Researcher: The target is a DUF7793 domain-containing protein from a Flavobacteriales bacterium, possibly just one domain of it.

Target sequence: MQNDKVELPKIELDDVVITFLEDELCHFHFTNTDEEIQKDCIVELHDAIKDHKKVEKCYMIISTEPGSRMTQEARDYASSKAFDEIAKADAIIRADYSHEMAANFFIRFNRPQRPVRLFPDMDHALAWINGLRDGQDMDSKI

Starting minibinder sequence: PTIEEIFFAILEEYEKKFGKEEFIKILEKLAERLKRISNLFSFGLSKENLKILENVTKKFIERLRQ

Computed backbone of the complex, before any changes:
């Protein structure tokens, strides 16, 4: 961890590392490529973010080691409304264009209630989230 | 719209971004992902539906190779 001034809040779980980059900005990275990620991991991820966030909902940045897999039960939970209560938007860092195309099909097919987009790297994901935050400033006046 | 129509529209959108041979390589990797995606990102799609998407991808490759 190479922060000059403040160590960022970080939660290391068996299959995922959660980092709060800002109070309303949460990054989680899936680390396990040897076994399918189980539902229990996604439940634990959800509960850890919920318990440690300092705001009602966070912007999420999501990344994986190449080759990460989930069981069907884990994917069902990850797609459930449980994450709508903690997430404002999801920026997913793509592994390659084939990953992006498959994910974009799923996004169009399921039409999630919050914005979800894929990006080549962290810098593009952050730029998109910052654009969303600028638009939200108008809503916060209510 | 059907799942085939939604997926085909995505393929056509991405086709515009690449040269023909580069896009064929991307589509070959996509077909491989769809074959394996039942274990990775199958987000509520049945194995039958994933097979349909794989077949659409392969037909698109055949179209590009003509």
């Amino acid at each position: 961890m190479q922060n000059d001034k403040v160590e960022l809040p970080k939660i290391e779980l068996d299959d995922v590392v959660i980092t709060f980059l800002e109070d309303e900005l949460c990054h989680f990275h899936f680390t396990n490529t040897d076994e399918e990620i189980q539902k229990d991991c996604i439940v634990e991820l959800h509960d850890a973010i919920k318990d440690h966030k300092k705001v009602e909902k966070c912007y999420m940045i999501i990344s994986t080691e190449p080759g990460s897999r989930m069981t069907q039960e884990a994917r069902d939970y990850a797609s459930s409304k449980a994450f709508d209560e903690i997430a404002k938007a999801d920026a997913i860092i793509r592994a390659d264009y084939s990953h992006e195309m498959a994910a974009n099909f799923f996004i169009r097919f399921n039409r999630p209630q919050r914005p979800v987009r894929l990006f080549p790297d962290m810098d593009h994901a952050l730029a998109w989230i910052n654009g969303l935050r600028d638009g939200q400033d108008m809503d916060s006046k209510i | 719209p059907t799942i085939e129509e939604i997926f085909f529209a995505i393929l056509e959108e991405y086709e515009k971004k690449f040269g023909k041979e580069e896009f064929i390589k991307i589509l070959e990797k996509l077909a491989e992902r769809l074959k394996r995606i039942s274990n990775l990102f199958s987000f509520g799609l049945s194995k039958e539906n994933l097979k349909i998407l794989e077949n659409v991808t392969k037909k698109f490759i055949e179209r590009l190779r003509q």

Modeller: Every structure and change in binding here is a computer prediction, not a measurement.

Researcher: The first trial changes the binder's loop, serine 42 to glycine and glycine 44 to serine. What happens?

Modeller: Predicted affinity rises, and the pair becomes the baseline. Both positions previously only grazed the target. Now Ser44 hydrogen-bonds to target Gln72 and Asp76 and lies against Arg75, while binder Phe41 gains contact with target Phe28, Phe30 and Met70. Moving the flexible glycine may help the loop settle, though the substitutions' effects can't be separated.

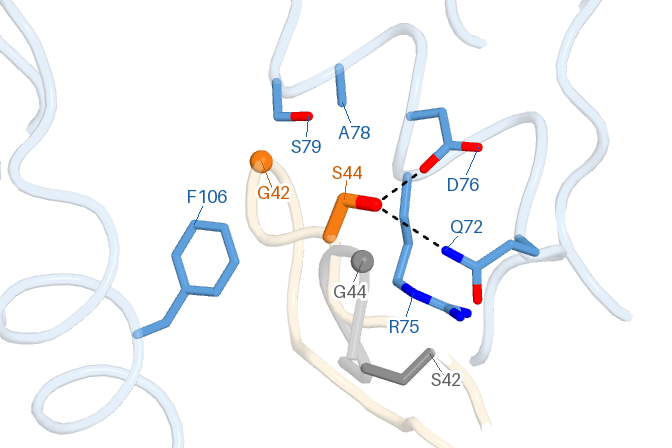
Serine 42 to glycine and glycine 44 to serine near target Gln72, Arg75 and Asp76, with old side chains gray, new ones orange and target residues blue. Throughout, dashed lines are the polar contacts of just the one model drawn; only those that persist from model to model count as bonds in the text.

Researcher: What about arginine 33 to phenylalanine in the binder's second helix, with arginine 36 to proline in the loop?

Modeller: Predicted affinity falls sharply and the binder shifts. Arg33 formed a salt bridge with target Asp96 and a hydrogen bond to Ser98; phenylalanine can make neither and meets target Ala102 and Phe106 instead. Pro36 removes a like-charge approach to target Arg69 and touches Tyr97, which apparently doesn't compensate.

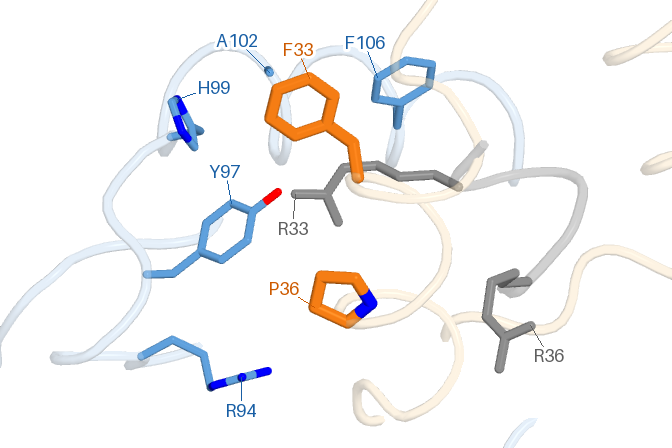
Arginine 33 to phenylalanine and arginine 36 to proline near target Tyr97, Ala102 and Phe106, with the old binder overlaid on the new pose.

Researcher: And lysine 29 to arginine in the second helix, with leucine 53 to tyrosine in the third?

Modeller: There is a large fall in predicted affinity. Arg29 keeps the positive charge but not lysine's salt bridge to target Asp96. Leu53 rested against target Phe105, whereas Tyr53 finds no stable partner, perhaps because its larger, polar-tipped ring fits poorly.

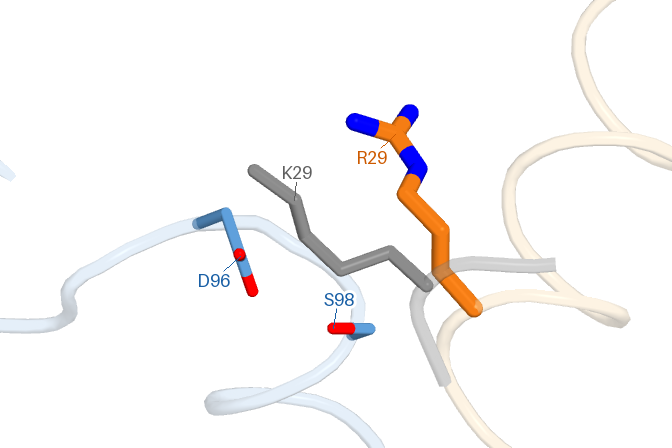
Lysine 29 to arginine beside target Asp96 and Ser98.

Researcher: Next come phenylalanine 7 to methionine, phenylalanine 23 to valine and asparagine 39 to tryptophan.

Modeller: Predicted affinity falls. In the first helix, Met7 still reaches target Phe105, but in the second, the short Val23 loses contact with target Met101. In the loop, Trp39 only brushes the surface, and the backbone hydrogen bond from that position to target Ser68 is gone. Either loss could matter.

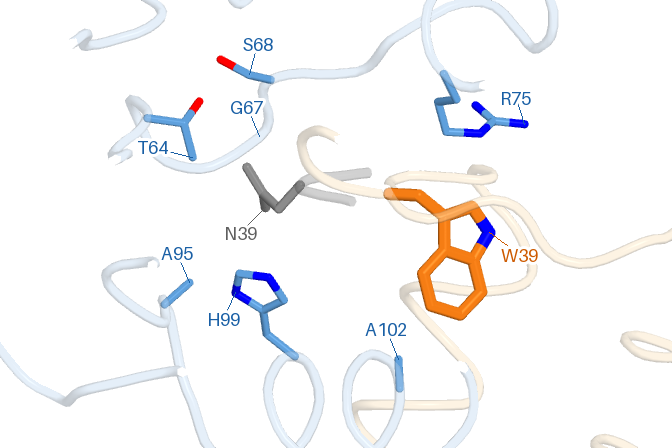
Asparagine 39 to tryptophan near target Gly67, Ser68 and Arg75.

Researcher: How does the loop take isoleucine 37 to proline, serine 38 to glutamate and phenylalanine 41 to proline?

Modeller: Predicted affinity rises, and all three enter the baseline. Positions 37 and 38 made only glancing contact. Now Pro37's backbone hydrogen-bonds to target Arg75, and Glu38 lies against target Arg69 and pairs backbones with Met70, despite the nearby negative charge of target Glu36. Pro41 keeps only target Met70 from phenylalanine's broad hydrophobic contact. I infer that a stiffer, well-aligned backbone outweighs that loss.

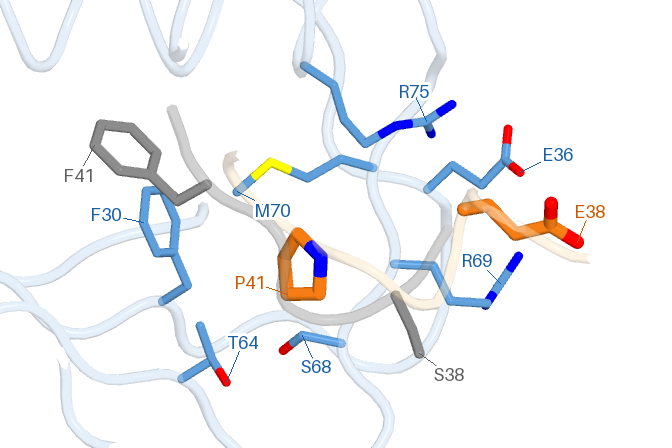
Phenylalanine 41 to proline and serine 38 to glutamate near target Phe30, Glu36, Arg69 and Met70.

Researcher: What follows from leucine 30 to methionine and arginine 33 to valine, both in the second helix?

Modeller: Predicted affinity falls steeply, and no reliable bound arrangement emerges, so the new contacts are unknown. Leu30 sat against target Ser98, Met101 and Ala102, next to Arg33's salt bridge with target Asp96. Valine cannot supply that charge, which may be part of the cause.

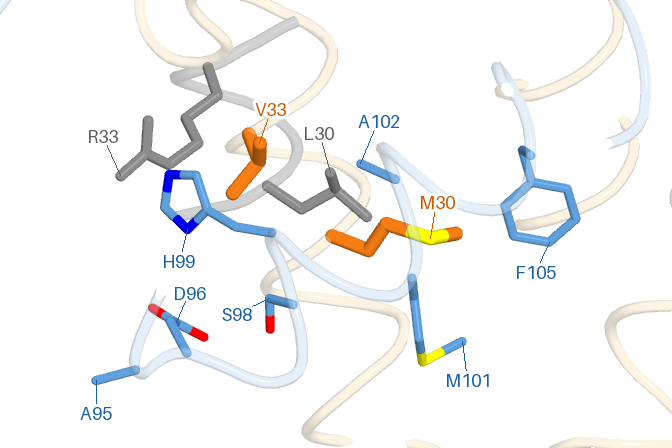
Leucine 30 to methionine and arginine 33 to valine, with target Asp96, Ser98, Met101 and Ala102.

Researcher: Suppose leucine 30 to methionine comes with glycine 42 to glutamine instead.

Modeller: Again predicted affinity falls a long way. Met30 keeps leucine's partners. Gln42 trades glycine's backbone hydrogen bond to target Ser79 for contact with target Ile62 and a hydrogen bond to Thr64. These contacts don't explain so large a fall; methionine's flexibility or the loss of glycine's backbone freedom might.

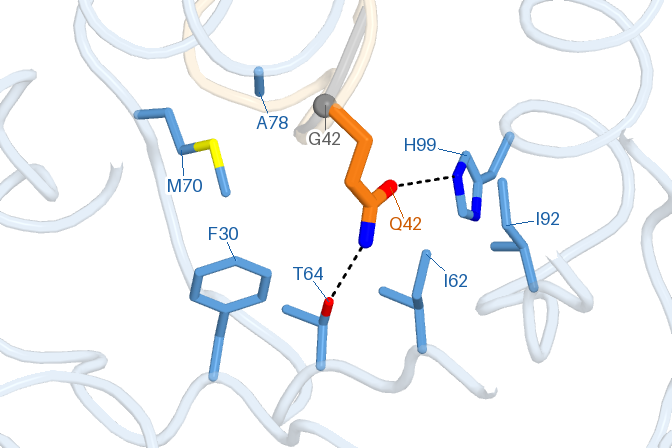
Glycine 42 to glutamine near target Ile62 and Thr64.

Researcher: What of tyrosine 14 to glutamine, phenylalanine 43 to tryptophan and asparagine 49 to leucine?

Modeller: The predicted affinity falls heavily. From the first helix, Tyr14 hydrogen-bonded to target Glu100 and Asn104; Gln14 loses those bonds and touches only target Met101. Trp43 in the loop reaches further, to target Ile107 and Val116, and Leu49 in the third helix gains target Phe105. But binder Ile3 and Ile6 lose Phe105, so the added bulk may come at the first helix's expense.

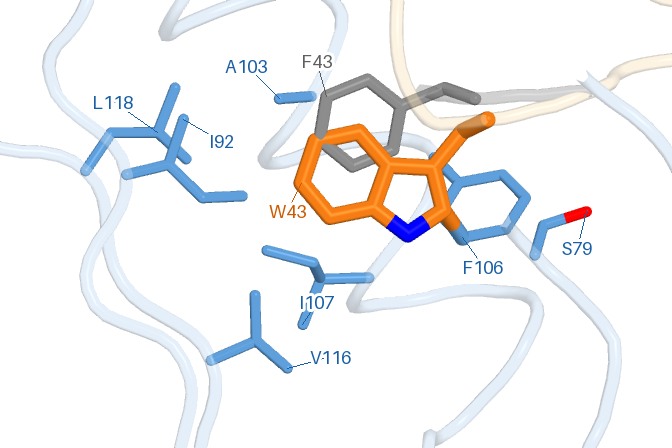
Phenylalanine 43 to tryptophan among target Ile92, Phe106, Ile107 and Val116.

Researcher: And isoleucine 10 to valine in the first helix, with leucine 30 to glutamine?

Modeller: That brings a large fall in predicted affinity. The shorter Val10 keeps target Asn104 and Arg108 but loses Met101 and Phe105. Gln30 hydrogen-bonds to target Ser98 but gives up Ala102, and binder Lys29 loses its contacts nearby. A polar amide probably suits this largely hydrophobic spot less well than leucine.

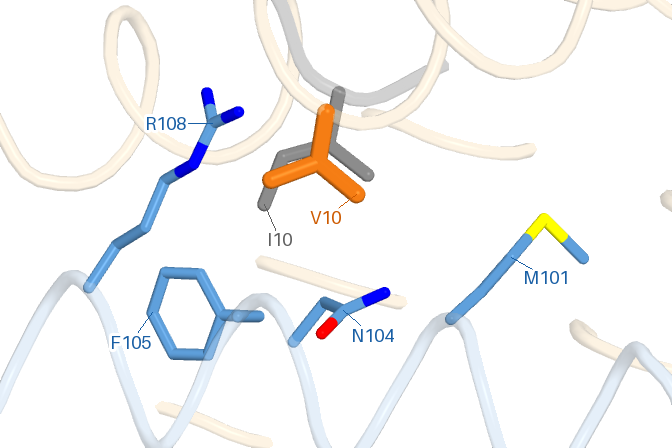
Isoleucine 10 to valine beside target Met101, Asn104, Phe105 and Arg108.

Researcher: How about phenylalanine 7 to valine with asparagine 49 to serine?

Modeller: Predicted affinity falls markedly, and the binder sits differently. Val7 touches target Met101 as well as Phe105, while Ser49 hydrogen-bonds to target Glu100, where asparagine had only skimmed Phe109. Phenylalanine's ring may help hold the original arrangement, though this pair doesn't isolate it.

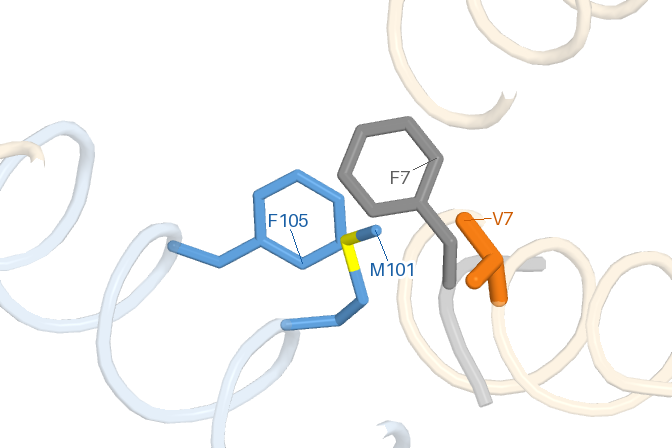
Phenylalanine 7 to valine near target Met101 and Phe105, with the old binder overlaid on the new pose.

Researcher: The next trial pairs glutamate 13 to aspartate in the first helix with leucine 40 to phenylalanine in the loop.

Modeller: Predicted affinity falls, although Asp13 keeps the salt bridge to target Arg108 and Phe40 keeps contact with target Ala102. The losses lie elsewhere: backbone hydrogen bonds from binder Glu38 to target Met70, and from binder Gly42 to target Ser79. The larger ring may nudge the loop out of position.

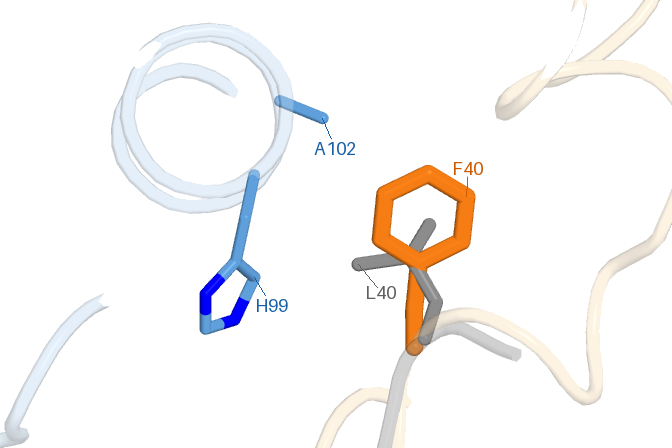
Leucine 40 to phenylalanine beside target His99 and Ala102.

Researcher: What do arginine 33 to asparagine, glutamate 38 to histidine and proline 41 to methionine do?

Modeller: Together they make predicted affinity fall. Asn33 still hydrogen-bonds to target Ser98 but has no charge for Asp96. His38 stays against target Arg69 without the backbone bond to Met70. Met41 reaches target Phe30, Ile62 and Thr64, yet that hydrophobic reach seems not to repay the lost polar links.

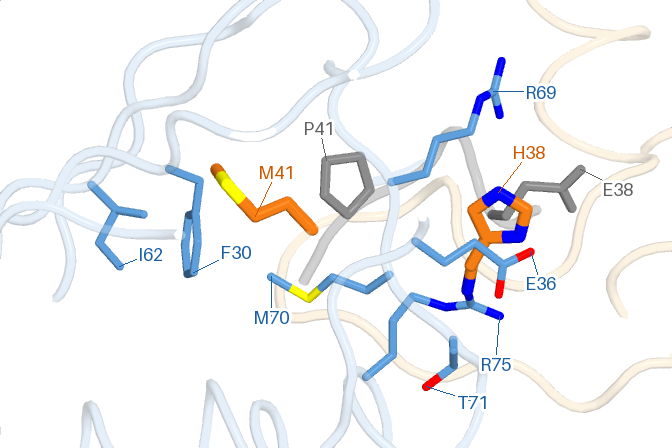
Proline 41 to methionine and glutamate 38 to histidine near target Phe30, Ile62, Arg69 and Met70.

Researcher: And alanine 9 to glutamate in the first helix, with leucine 53 to tryptophan?

Modeller: Predicted affinity falls considerably, even though both gain contacts. Glu9 forms a salt bridge with target Arg108, and Trp53 spreads from target Phe105 onto Met101 and Ala102. Meanwhile the binder's loop loses its backbone bonds to target Ser79. As with tyrosine, a large ring at 53 may disturb the fit around it.

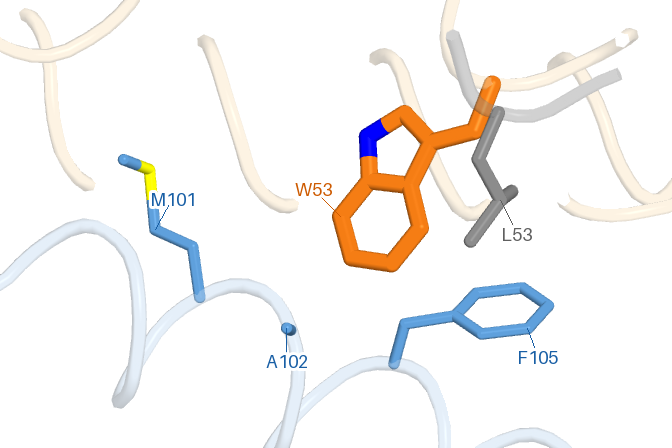
Leucine 53 to tryptophan against target Met101, Ala102 and Phe105.

Researcher: What happens with leucine 30 to tyrosine and, in the loop, leucine 45 to alanine?

Modeller: Predicted affinity falls drastically, with no dependable bound structure to inspect. Leu45 covered target Phe105 and Phe106, which alanine is probably too small to do, and tyrosine may crowd Leu30's place by target Met101 and Ala102.

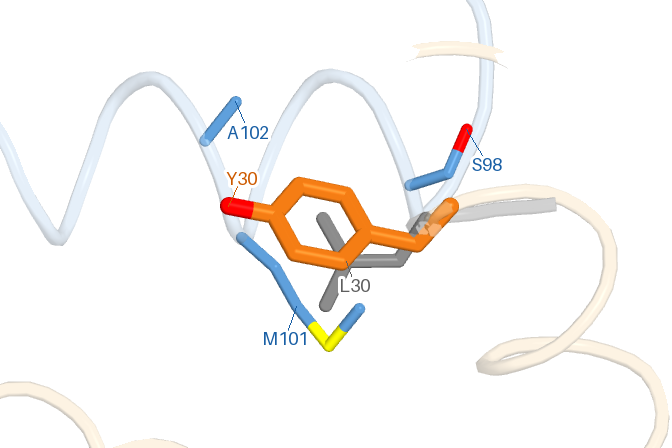
Leucine 30 to tyrosine, with target Ser98, Met101 and Ala102.

Researcher: Now take glycine 19 to proline, proline 37 to glycine and serine 44 to glycine, all in loops.

Modeller: The fall in predicted affinity is large. Position 19 has no lasting target contact either way. Gly37 loses the backbone bond to target Arg75, Gly44 loses the hydrogen bonds to target Gln72, Asp76 and Ser79, and binder Glu38 no longer pairs with target Met70. The added glycines plausibly leave this loop too loose.

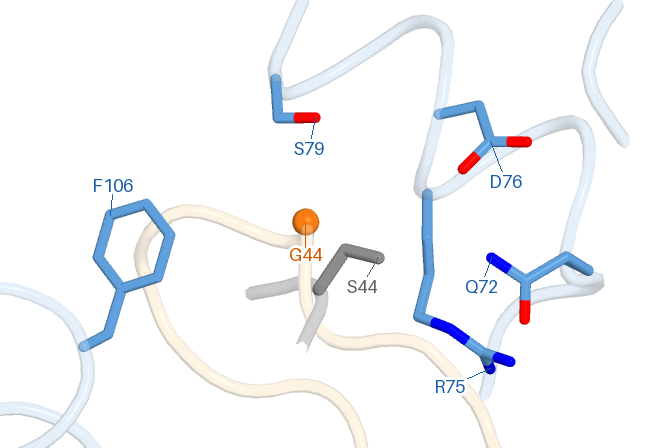
Serine 44 to glycine near target Gln72, Arg75, Asp76 and Ser79.

Researcher: What about isoleucine 10 to threonine with phenylalanine 43 to isoleucine?

Modeller: Predicted affinity is essentially unchanged, and the baseline stays. Thr10 gives up target Met101 and Asn104, but keeps Phe105 and hydrogen-bonds to Arg108. Ile43 retains target Ala103 and Phe106, swaps Ile92 for Ala102 and adds a backbone bond to Arg75. Both positions seem to tolerate a smaller residue, unless one substitution masks the other's cost.

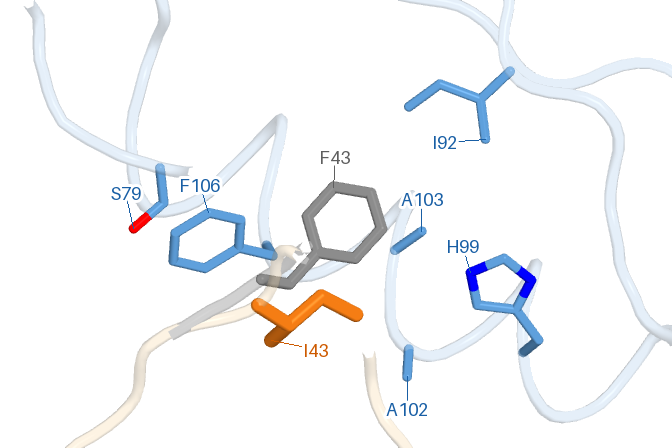
Phenylalanine 43 to isoleucine among target Ile92, Ala102, Ala103 and Phe106.

Researcher: And leucine 11 to glutamate in the first helix, with glutamate 38 to valine?

Modeller: Predicted affinity falls sharply. Glu11 puts a charge against hydrophobic target Met101, which leucine scarcely touched. Val38 stays by target Arg69 and removes the like-charge pairing with target Glu36 but, like histidine, lacks the backbone bond to Met70. The misplaced charge or the missing bond could be responsible.

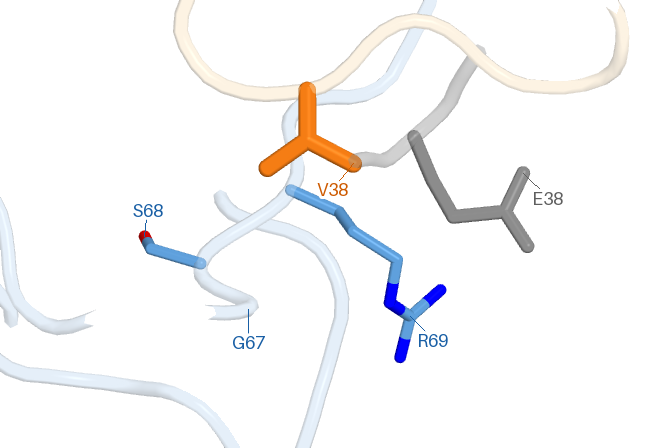
Glutamate 38 to valine near target Gly67, Ser68 and Arg69, with the old binder overlaid on the new pose.

Researcher: How do leucine 34 to phenylalanine in the second helix and asparagine 39 to tyrosine in the loop fare?

Modeller: Predicted affinity rises, and both join the baseline. Leu34 had no consistent target contact, but Phe34 reaches target Ala102. Tyr39 lies against target Arg69, which asparagine only brushed, and aromatic rings often pair well with arginine. Binder Ile6 also gains target Phe109. The new packing seems to outweigh the loop's lost backbone bonds to target Ser79.

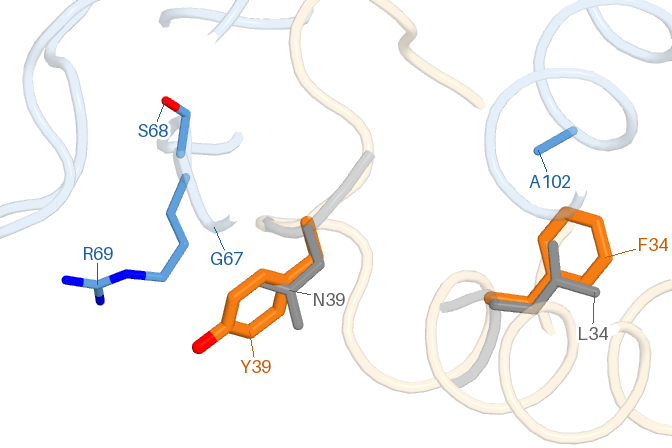
Asparagine 39 to tyrosine and leucine 34 to phenylalanine near target Arg69 and Ala102.

Researcher: What comes of leucine 40 to alanine with phenylalanine 43 to tyrosine?

Modeller: Predicted affinity falls a great deal, and the binder adopts another pose. Ala40 loses target Ala102. Tyr43 leaves the hydrophobic patch of target Ile92, Ala103 and Phe106 for Pro120. That patch may not accept a hydroxyl, or the loop may need Leu40's support.

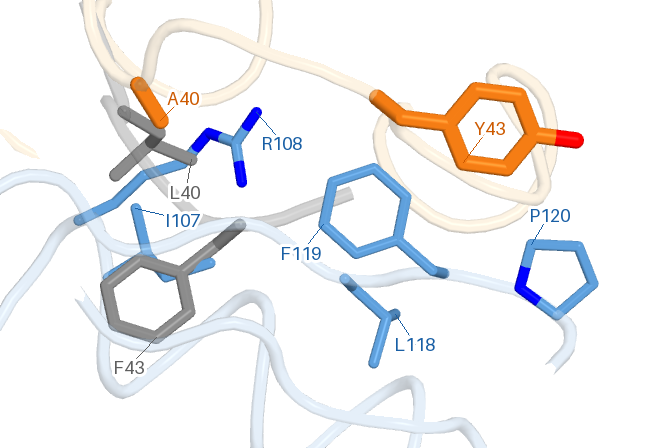
Leucine 40 to alanine and phenylalanine 43 to tyrosine near target Leu118, Phe119 and Pro120, with the old binder overlaid on the new pose.

Researcher: Which design is best overall?

Modeller: The baseline carrying Phe34, Pro37, Glu38, Tyr39, Pro41, Gly42 and Ser44. Its predicted affinity is far above the starting design's, and its interface is modelled with confidence.

Final sequence: PTIEEIFFAILEEYEKKFGKEEFIKILEKLAERFKRPEYLPGFSLSKENLKILENVTKKFIERLRQ

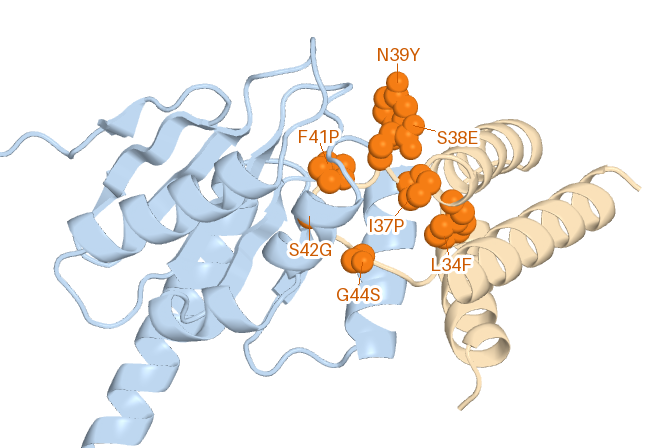
The final complex, with the target pale blue, the binder pale orange and side chains that differ from the start as orange spheres.

Researcher: So what does this target want from a binder?

Modeller: The predictions favor hydrophobic cover for the target helix bearing Met101, Ala102, Phe105, Phe106 and Phe109. The binder supplies it through Ile3, Ile6, Phe7, Ile10, Phe23, Leu30, Phe34, Leu40, Phe43, Leu45 and Leu53. Around that, they favor polar anchors: binder Arg33 to target Asp96, binder Tyr14 to target Glu100 and Asn104, and an acid at binder position 13 to target Arg108.

The modelled gains come mostly around the loop. Its preferred form has prolines at 37 and 41, glycine at 42, Glu38 and Tyr39 against target Arg69, and Ser44 bonding to target Gln72 and Asp76.

The predictions argue against replacing binder Leu30, removing Arg33's charge, putting large rings at 53, using tyrosine or tryptophan at 43, or adding glycines at 37 and 44. Because substitutions always come in groups, these are patterns rather than verdicts on single residues.